The target is a putative gamma-glutamylcyclotransferase from Planctomycetota.

Target sequence: MNLFTYGSLMFDEVWSRLVHGAYVKRAARLRGFARRRVQGDVYPVIVRSHDGDWVDGVVYFDIDPDDLRRLDLFEADAYDRQSHVILVEGCEEHWADAYVLKDGYRHMIHDCQWDPQWFEREALPIFLGNYRGFH

Starting minibinder sequence: MTLMEQANAKQDALLDEFLRKMREAGLKATDNPYEFRDSKDAKAREIYAEYKRGVDALRDEFERAKAAQ

Folding the sequences together gives this model.
Amino acid sequence: MNLFTYGSLMFDEVWSRLVHGAYVKRAARLRGFARRRVQGDVYPVIVRSHDGDWVDGVVYFDIDPDDLRRLDLFEADAYDRQSHVILVEGCEEHWADAYVLKDGYRHMIHDCQWDPQWFEREALPIFLGNYRGFH
Amino acid sequence: MTLMEQANAKQDALLDEFLRKMREAGLKATDNPYEFRDSKDAKAREIYAEYKRGVDALRDEFERAKAAQ
């Protein structure tokens, strides 16, 4: 199973704290979704959008079942893991799962775009300080 | 049509069928069928399970088509 990531999981500082295995990592794009900020926090969500919309992210290939359970526990409160086709490095189609915001959490969405460069520079140290994973 | 375009169109058709079945059952639904996996309504869970089986079959079809390229 391949995992498409679009937020905190794109960064090695987060990823390596959650998973035990080593995986091939590539740039990828998911069609038909929009990435938005969460009100009152530093991480993003994706929601269904127009077919012309794309989310840029990172795919990790062939996730081990034990690591997948760790990732699901990390994301469990707000997200469902959904299966979609992605474009890897702009040209190769792959089937991958992505974490998509549950409808019961839609009140958390800001209309603001989420900026990965901002997150890495400004939010990541705060995010890592509040992190509770590794169970 | 690319493999991605074919898969997206078939997945859209699965979503449309999910929404149609939810509506015919008198159930409110969103464009996120995965939220009904653990619904308290048994019919909603059944309609979700049909959707999910369709997605899994589509993934298998996609992987076979890709391997034939």
């Amino acid at each position: 199973m391949n995992l498409f990531t679009y937020g905190s999981l794109m960064f090695d500082e987060v990823w390596s704290r959650l998973v035990h295995g080593a995986y091939v990592k590539r740039a990828a794009r998911l069609r038909g979704f929009a990435r938005r900020r969460v009100q009152g926090d530093v991480y993003p969500v994706i929601v269904r959008s127009h077919d012309g919309d794309w989310v840029d992210g990172v795919v990790y290939f062939d996730i081990d079942p034990d690591d997948l359970r760790r990732l699901d526990l990390f994301e469990a409160d707000a997200y469902d893991r959904q299966s979609h086709v992605i474009l890897v490095e702009g040209c190769e189609e792959h089937w991958a799962d992505a974490y998509v915001l549950k409808d019961g959490y839609r009140h958390m969405i800001h209309d603001c775009q989420w900026d990965p460069q901002w997150f890495e520079r400004e939010a990541l140290p705060i995010f890592l300080g509040n992190y509770r994973g590794f169970h | 049509m690319t493999l991605m375009e074919q898969a997206n169109a078939k997945q859209d058709a699965l979503l449309d069928e999910f929404l149609r079945k939810m509506r015919e059952a008198g159930l409110k639904a969103t464009d996120n069928p995965y939220e009904f996996r653990d619904s308290k309504d048994a019919k909603a869970r059944e309609i979700y399970a049909e959707y999910k089986r369709g997605v899994d079959a589509l993934r298998d079809e996609f992987e076979r088509a890709k391997a034939a390229q």

Every structure and binding effect described here is inferred by computation, and none has been measured.

## Mutant 1

Q: We change the binder's M to R at position 4 in helix 1, T to I at loop position 30, and K to A at position 66 in helix 3. The starting design has no reliable placement on the target, so the old contacts are unknown. Should we prioritize making this mutant?

A: No, predicted binding falls. The mutant has no reliable placement either, so contacts cannot explain the drop. The starting design remains the current lead.

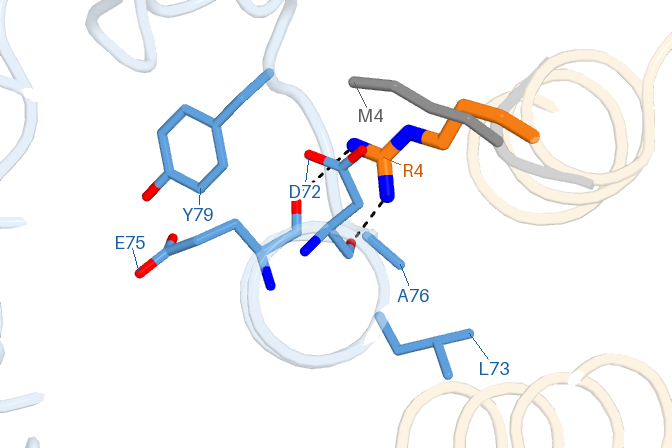
M to R at position 4 near target L73, E75 and Y79, with the old binder overlaid on the new pose, the old side chain gray, the new one orange and target residues blue. Each close-up shows one of several predicted models, with close polar atoms joined by dashes; the text counts only contacts that most of the models share.

## Mutant 2

Q: Again without known contacts, is binding gained or reduced with M to S at position 4, Y to W at position 34 in helix 2, and K to A at position 66?

A: Reduced, according to the prediction. The binder's placement is still uncertain, and we cannot single out a cause.

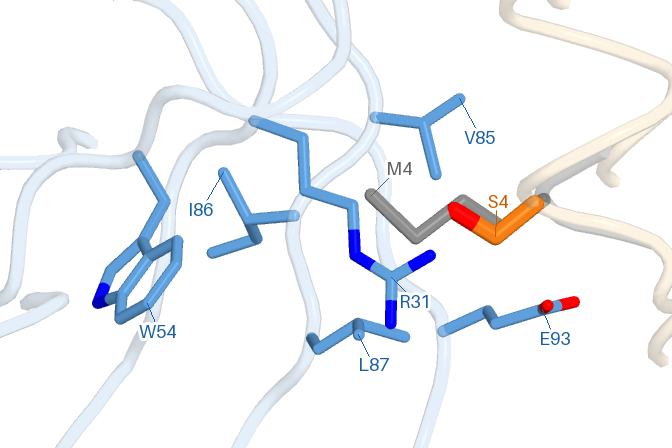
M to S at position 4, with target W54, V85, L87 and E93.

## Mutant 3

Q: Now take helix 3, its contacts still unknown: V to M at position 55, F to L at position 62, and K to P at position 66. Would this hurt the binder's grip?

A: Yes, it is expected to weaken binding, so we keep the starting design. Proline may disturb the end of the helix, but we have no dependable interface to inspect.

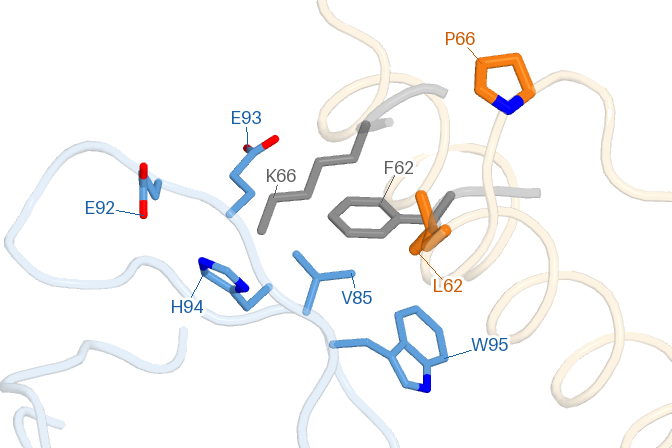
F to L at position 62 and K to P at position 66, with target V85 and E92 through W95.

## Mutant 4

Q: Consider A to M at position 7 in helix 1, where alanine has no established partner. How does it compare with the current lead?

A: It is predicted to outperform the lead by a wide margin. The binder now takes a well-defined position, with its M7 against target V85. Methionine's long, nonpolar side chain probably reaches a hydrophobic surface that alanine cannot, anchoring the helix on that target strand. We carry this substitution forward.

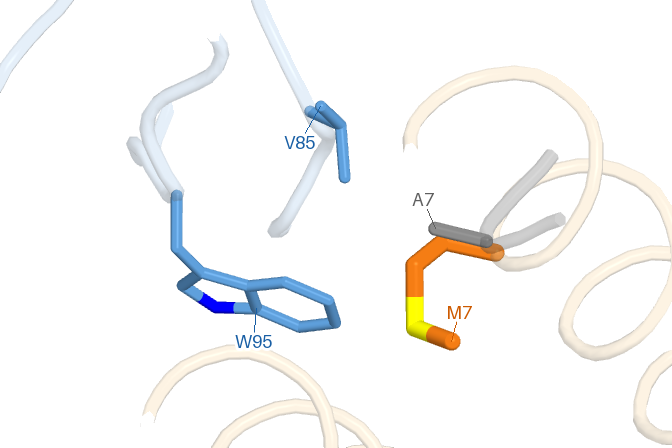
A to M at position 7, with target V85 and W95.

## Mutant 5

Q: We change L to I at position 3 in helix 1, and in helix 3, L to M at position 58 and F to I at position 62. Binder L3 grazes target E93, L58 rests on target W95, and F62 lies against target V85, E93, H94 and W95. Which binds more strongly, mutant or current lead?

A: The current lead, by far, in the prediction. The mutant loses its defined placement. Removing the broad aromatic face of F62 is a plausible cause, though the other substitutions may contribute.

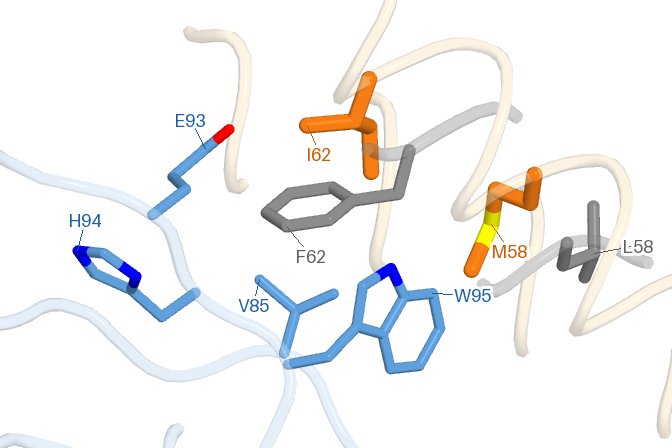
F to I at position 62 and L to M at position 58, with target V85, E93, H94 and W95.

## Mutant 6

Q: Next come M to L at position 4, E to T at position 5, and A to L at position 65. In helix 1, M4 touches target W54, V85, I86 and L87, and E5 forms a salt bridge with target R31. A65 in helix 3 has no lasting target contact. Should we prioritize this one?

A: Yes, predicted binding rises, and it becomes the current lead. Binder L4 meets target W54, V85 and E93, with a backbone hydrogen bond to E93. T5 only brushes target R31, and L65 still has no steady partner.

Elsewhere, binder L3 settles against target E93, binder K66 meets target E92, and binder D31 forms a salt bridge with target R48. Leucine may seat the helices better along the target's strands, although we cannot divide the credit among the substitutions.

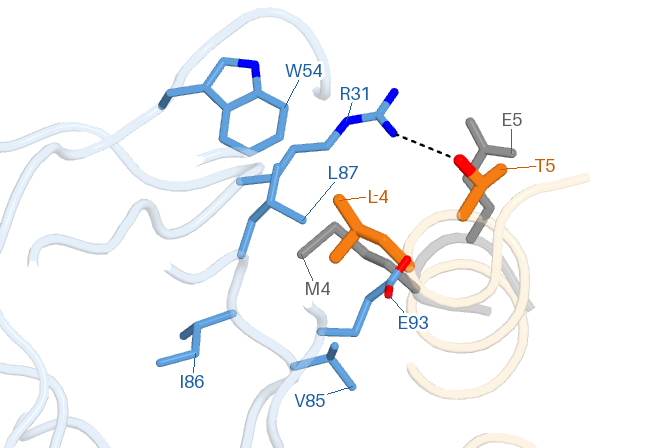
M to L at position 4 and E to T at position 5, with target R31, W54, V85 and E93.

## Mutant 7

Q: Binder R59 in helix 3 lies against target W95. Is binding gained or reduced with R to V at position 59?

A: Sharply reduced, the prediction says, and no clear binding arrangement survives. Arginine can lay its long chain and charged tip along an aromatic ring. Valine is probably too short to do so, and it is also less suited to a helix.

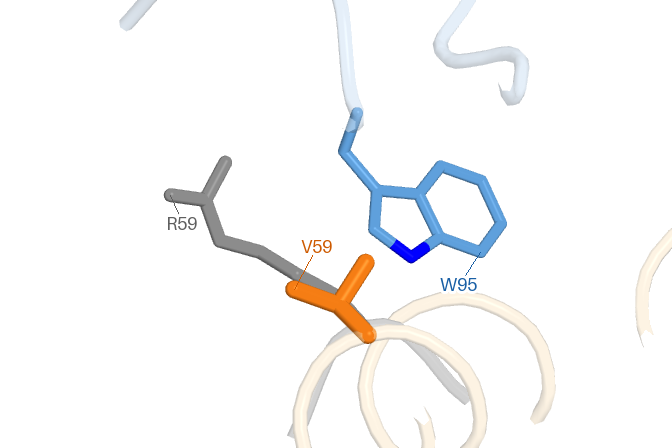
R to V at position 59, with target W95.

## Mutant 8

Q: We change E to G at position 35 in helix 2 and Y to F at position 51 in helix 3. Binder E35 touches target K102 and D103 and hydrogen-bonds to the D103 backbone, with its negative charge close to target D80 and D103. Y51 has no steady target contact. Would the grip suffer?

A: No, it is predicted to improve, and both substitutions join the current lead. G35 just skims target D80, and F51 remains without a steady partner. Binder T30 gains a hydrogen bond to target D103, while the bridge from binder D31 to target R48 disappears. Relief of charge repulsion is a likely explanation, though neither substitution is tested alone.

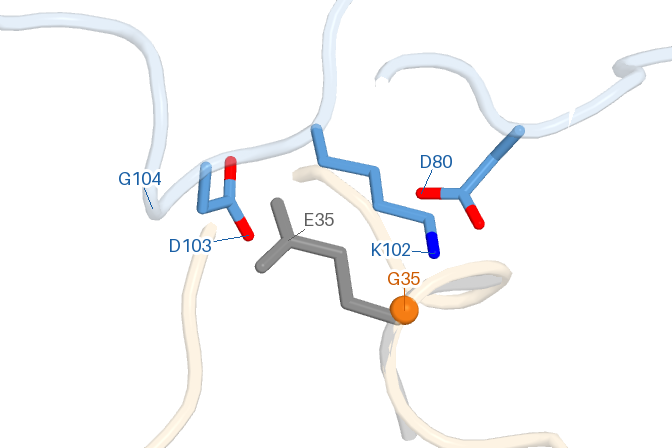
E to G at position 35, with target D80, K102 and D103.

## Mutant 9

Q: Binder M7 rests on target V85, and L58 on target W95. How does M to Q at position 7, with L to F at position 58, compare with the current lead?

A: It is expected to fall far short, and its placement becomes uncertain. Glutamine puts a polar amide at a hydrophobic contact, while phenylalanine may crowd target W95. Either could be responsible.

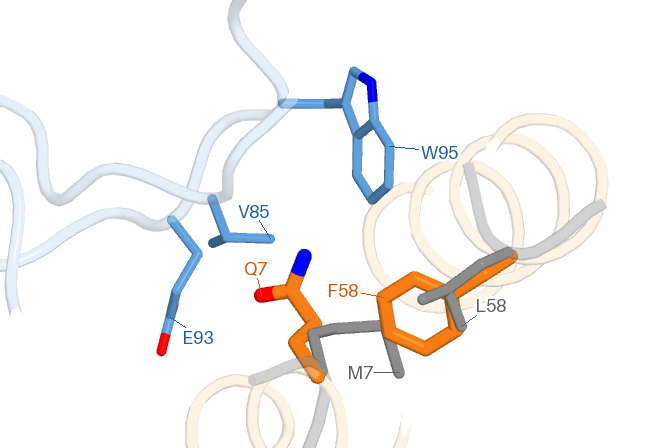
M to Q at position 7 and L to F at position 58, overlaid on the earlier pose, with target V85, E93 and W95.

## Mutant 10

Q: Binder Y34 lies against target D80 and Q82 and hydrogen-bonds to the backbone of target S83. Which ranks higher, Y to N at position 34 or the current lead?

A: The current lead is computed to bind far more strongly. The mutant has no settled position. Asparagine can form hydrogen bonds, but it probably lacks the reach and flat surface that let tyrosine span this strand.

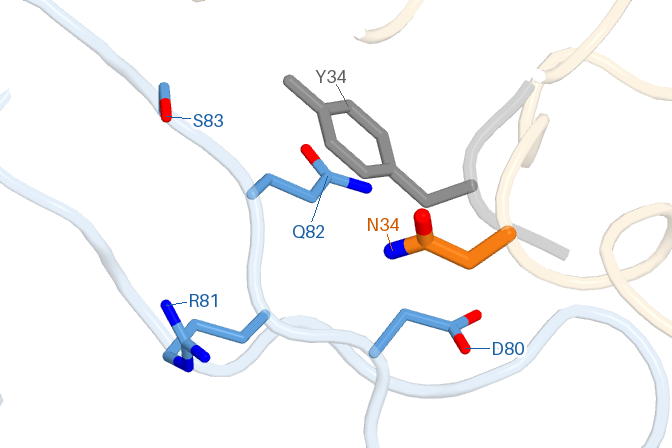
Y to N at position 34, overlaid on the earlier pose, with target D80 through S83.

## Mutant 11

Q: Take L to E at position 4, Y to L at position 34, and R to D at position 59. In the current lead, L4 touches target W54, V85, L87 and E93, Y34 engages target D80, Q82 and S83, and R59 meets target W95. Is this mutant a priority?

A: No, predicted binding falls steeply, leaving no dependable interface. The new carboxylates would face largely nonpolar surfaces, and leucine cannot offer tyrosine's hydroxyl. Any of these mismatches might matter.

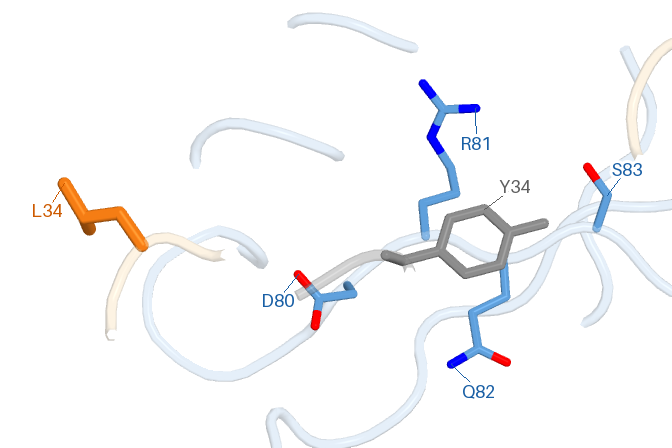
Y to L at position 34, overlaid on the earlier pose, with target D80 through S83.

## Mutant 12

Q: Binder L4 and Y34 hold the contacts just described, and F62 covers target V85 and E93 through W95. Do we gain or lose binding with L to P at position 4, Y to H at position 34, and F to T at position 62?

A: We lose a great deal in the prediction, along with a clear placement. Proline has no backbone NH and could disrupt the hydrogen bond to target E93, while histidine and threonine offer less surface than the rings they replace. We cannot separate these effects.

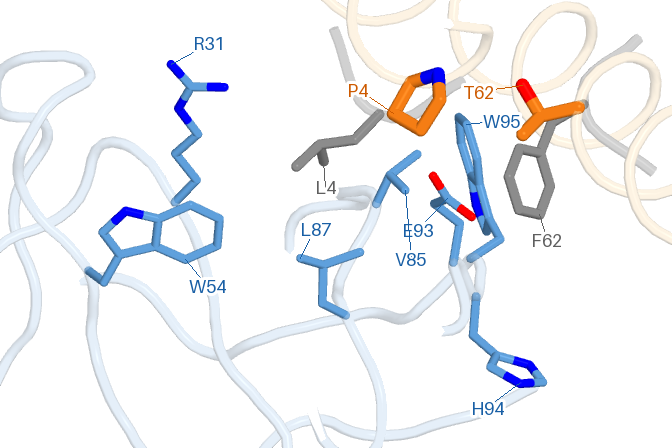
L to P at position 4 and F to T at position 62, overlaid on the earlier pose, with target W54, V85, E93 and W95.

## Mutant 13

Q: Binder G35 makes only glancing contact with target D80. Would G to A at position 35 hurt the grip?

A: Yes, modelled binding weakens, so glycine stays. A35 now touches target D103. Binder N32 also meets and hydrogen-bonds to D103, and binder R37 forms a salt bridge with target D80. However, binder L4 loses its packing against target W54, as does binder T30 against D103. Even a methyl group may shift the binder enough to trade away more useful contacts.

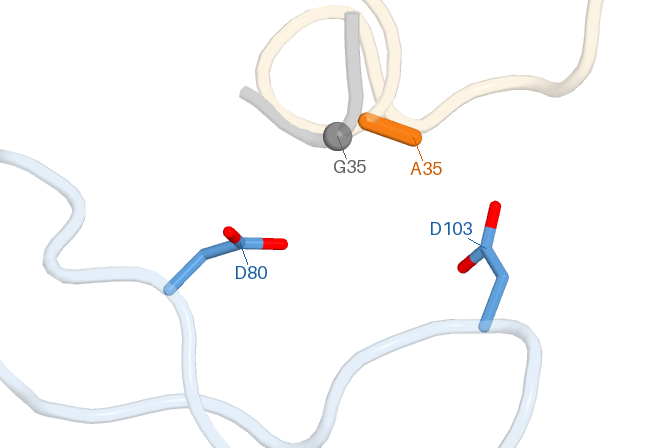
G to A at position 35, with target D80 and D103.

## Mutant 14

Q: Binder T30 touches and hydrogen-bonds to target D103. K66 lies along target E92, forms a salt bridge with it, and hydrogen-bonds to target H94 and the E93 backbone. How does T to N at position 30, with K to Y at position 66, compare with the current lead?

A: It is predicted to do far worse, with no trustworthy placement. Tyrosine cannot reproduce lysine's charge pairing, and asparagine may fit the loop contact poorly. Both are plausible causes.

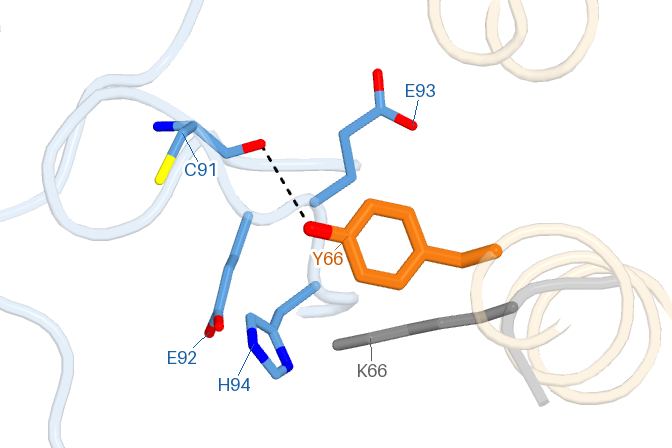
K to Y at position 66, with target E92, E93 and H94.

## Mutant 15

Q: Binder N32, in the loop, hydrogen-bonds to target D80 and Q82, the residues that Y34 rests against. With N to F at position 32 and Y to L at position 34, is the mutant or the current lead stronger?

A: The current lead has a large predicted advantage, and the mutant's position is unresolved. Neither new side chain can form hydrogen bonds, which probably suits this polar patch poorly.

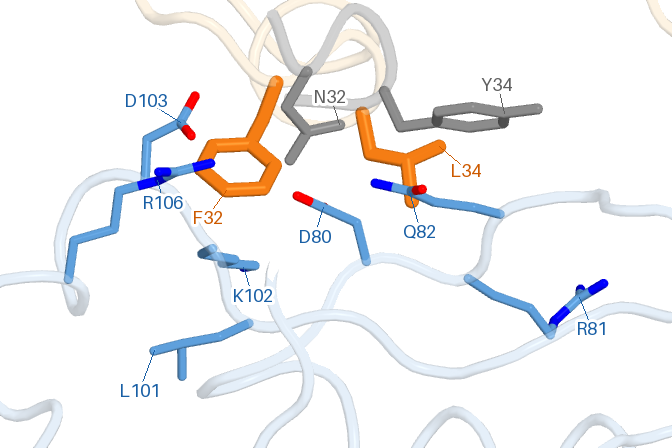
N to F at position 32 and Y to L at position 34, overlaid on the earlier pose, with target D80, Q82 and D103.

## Mutant 16

Q: Binder F62 fits against target V85, E93, H94 and W95. Should we prioritize F to W at position 62?

A: No, computed binding drops sharply, and the interface is no longer well defined. Being aromatic is evidently not enough here. The larger ring system probably does not fit the space that phenylalanine occupies.

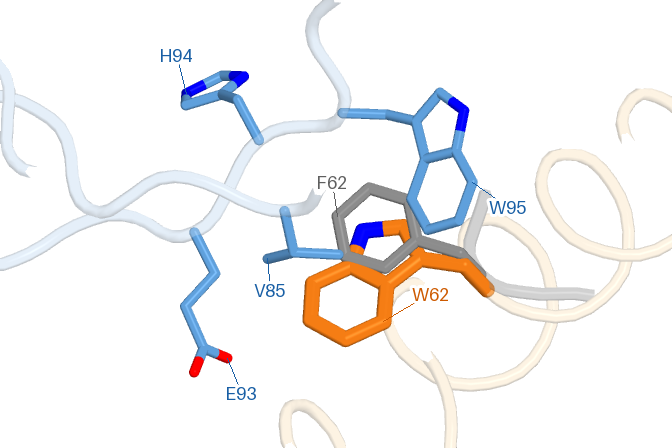
F to W at position 62, with target V85, E93, H94 and W95.

## Mutant 17

Q: Binder V55 and F62 both touch target W95, with F62 also meeting target V85, E93 and H94. Is binding gained or reduced with V to Y at position 55 and F to Y at position 62?

A: Greatly reduced in the prediction, with no reliable placement. Extra bulk at position 55 may crowd target W95, or a hydroxyl at position 62 may be costly to bury.

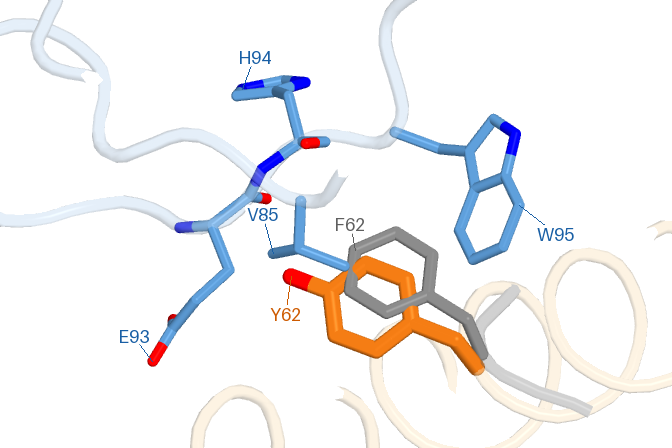
F to Y at position 62, overlaid on the earlier pose, with target V85, E93, H94 and W95.

## What the target wants

The best design is mutant 8, predicted to bind far better than the start. It carries M to L at position 4, E to T at position 5, A to M at position 7, E to G at position 35, Y to F at position 51, and A to L at position 65.

Final sequence: MTLLTQMNAKQDALLDEFLRKMREAGLKATDNPYGFRDSKDAKAREIYAEFKRGVDALRDEFERLKAAQ

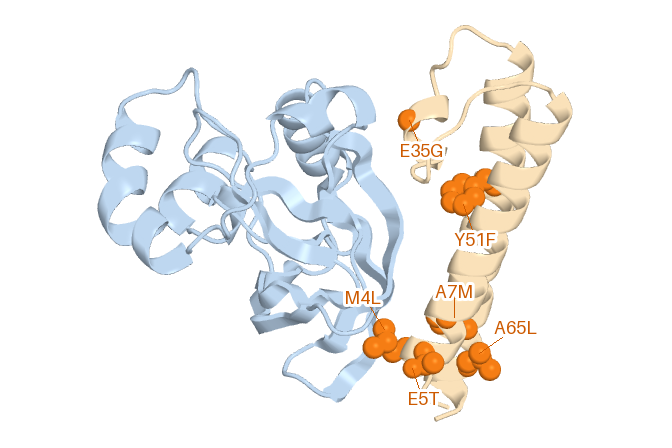
The whole final complex, with the target pale blue, the binder pale orange, and side chains that differ from the start as orange spheres.

The predictions favor nonpolar side chains against the target's strands. In helix 1, methionine at position 7 reaches target V85 and gives the clearest single gain, while leucine at position 4 covers target W54, V85 and L87. In helix 3, V55, L58, R59 and F62 gather around target W95. Single substitutions support long arginine over valine at position 59, and phenylalanine over tryptophan at position 62.

For the polar contacts, the predictions favor tyrosine at position 34, spanning target D80 and Q82 and bonding to the S83 backbone. The best design also pairs binder Q11 with that backbone, N32 with target D80 and Q82, T30 with target D103, D31 with target R106, and K66 with target E92, although none of these is tested alone. Beside the target's acidic D80 and D103, glycine is the preferred residue of those tried at position 35.

The predictions argue against shortening the side chains at positions 34 and 59 or enlarging those at positions 35 and 62. More tentatively, since the evidence comes from combined substitutions, they disfavor polar residues at positions 4 and 7, extra bulk at positions 55 and 58, and negative charge at position 35.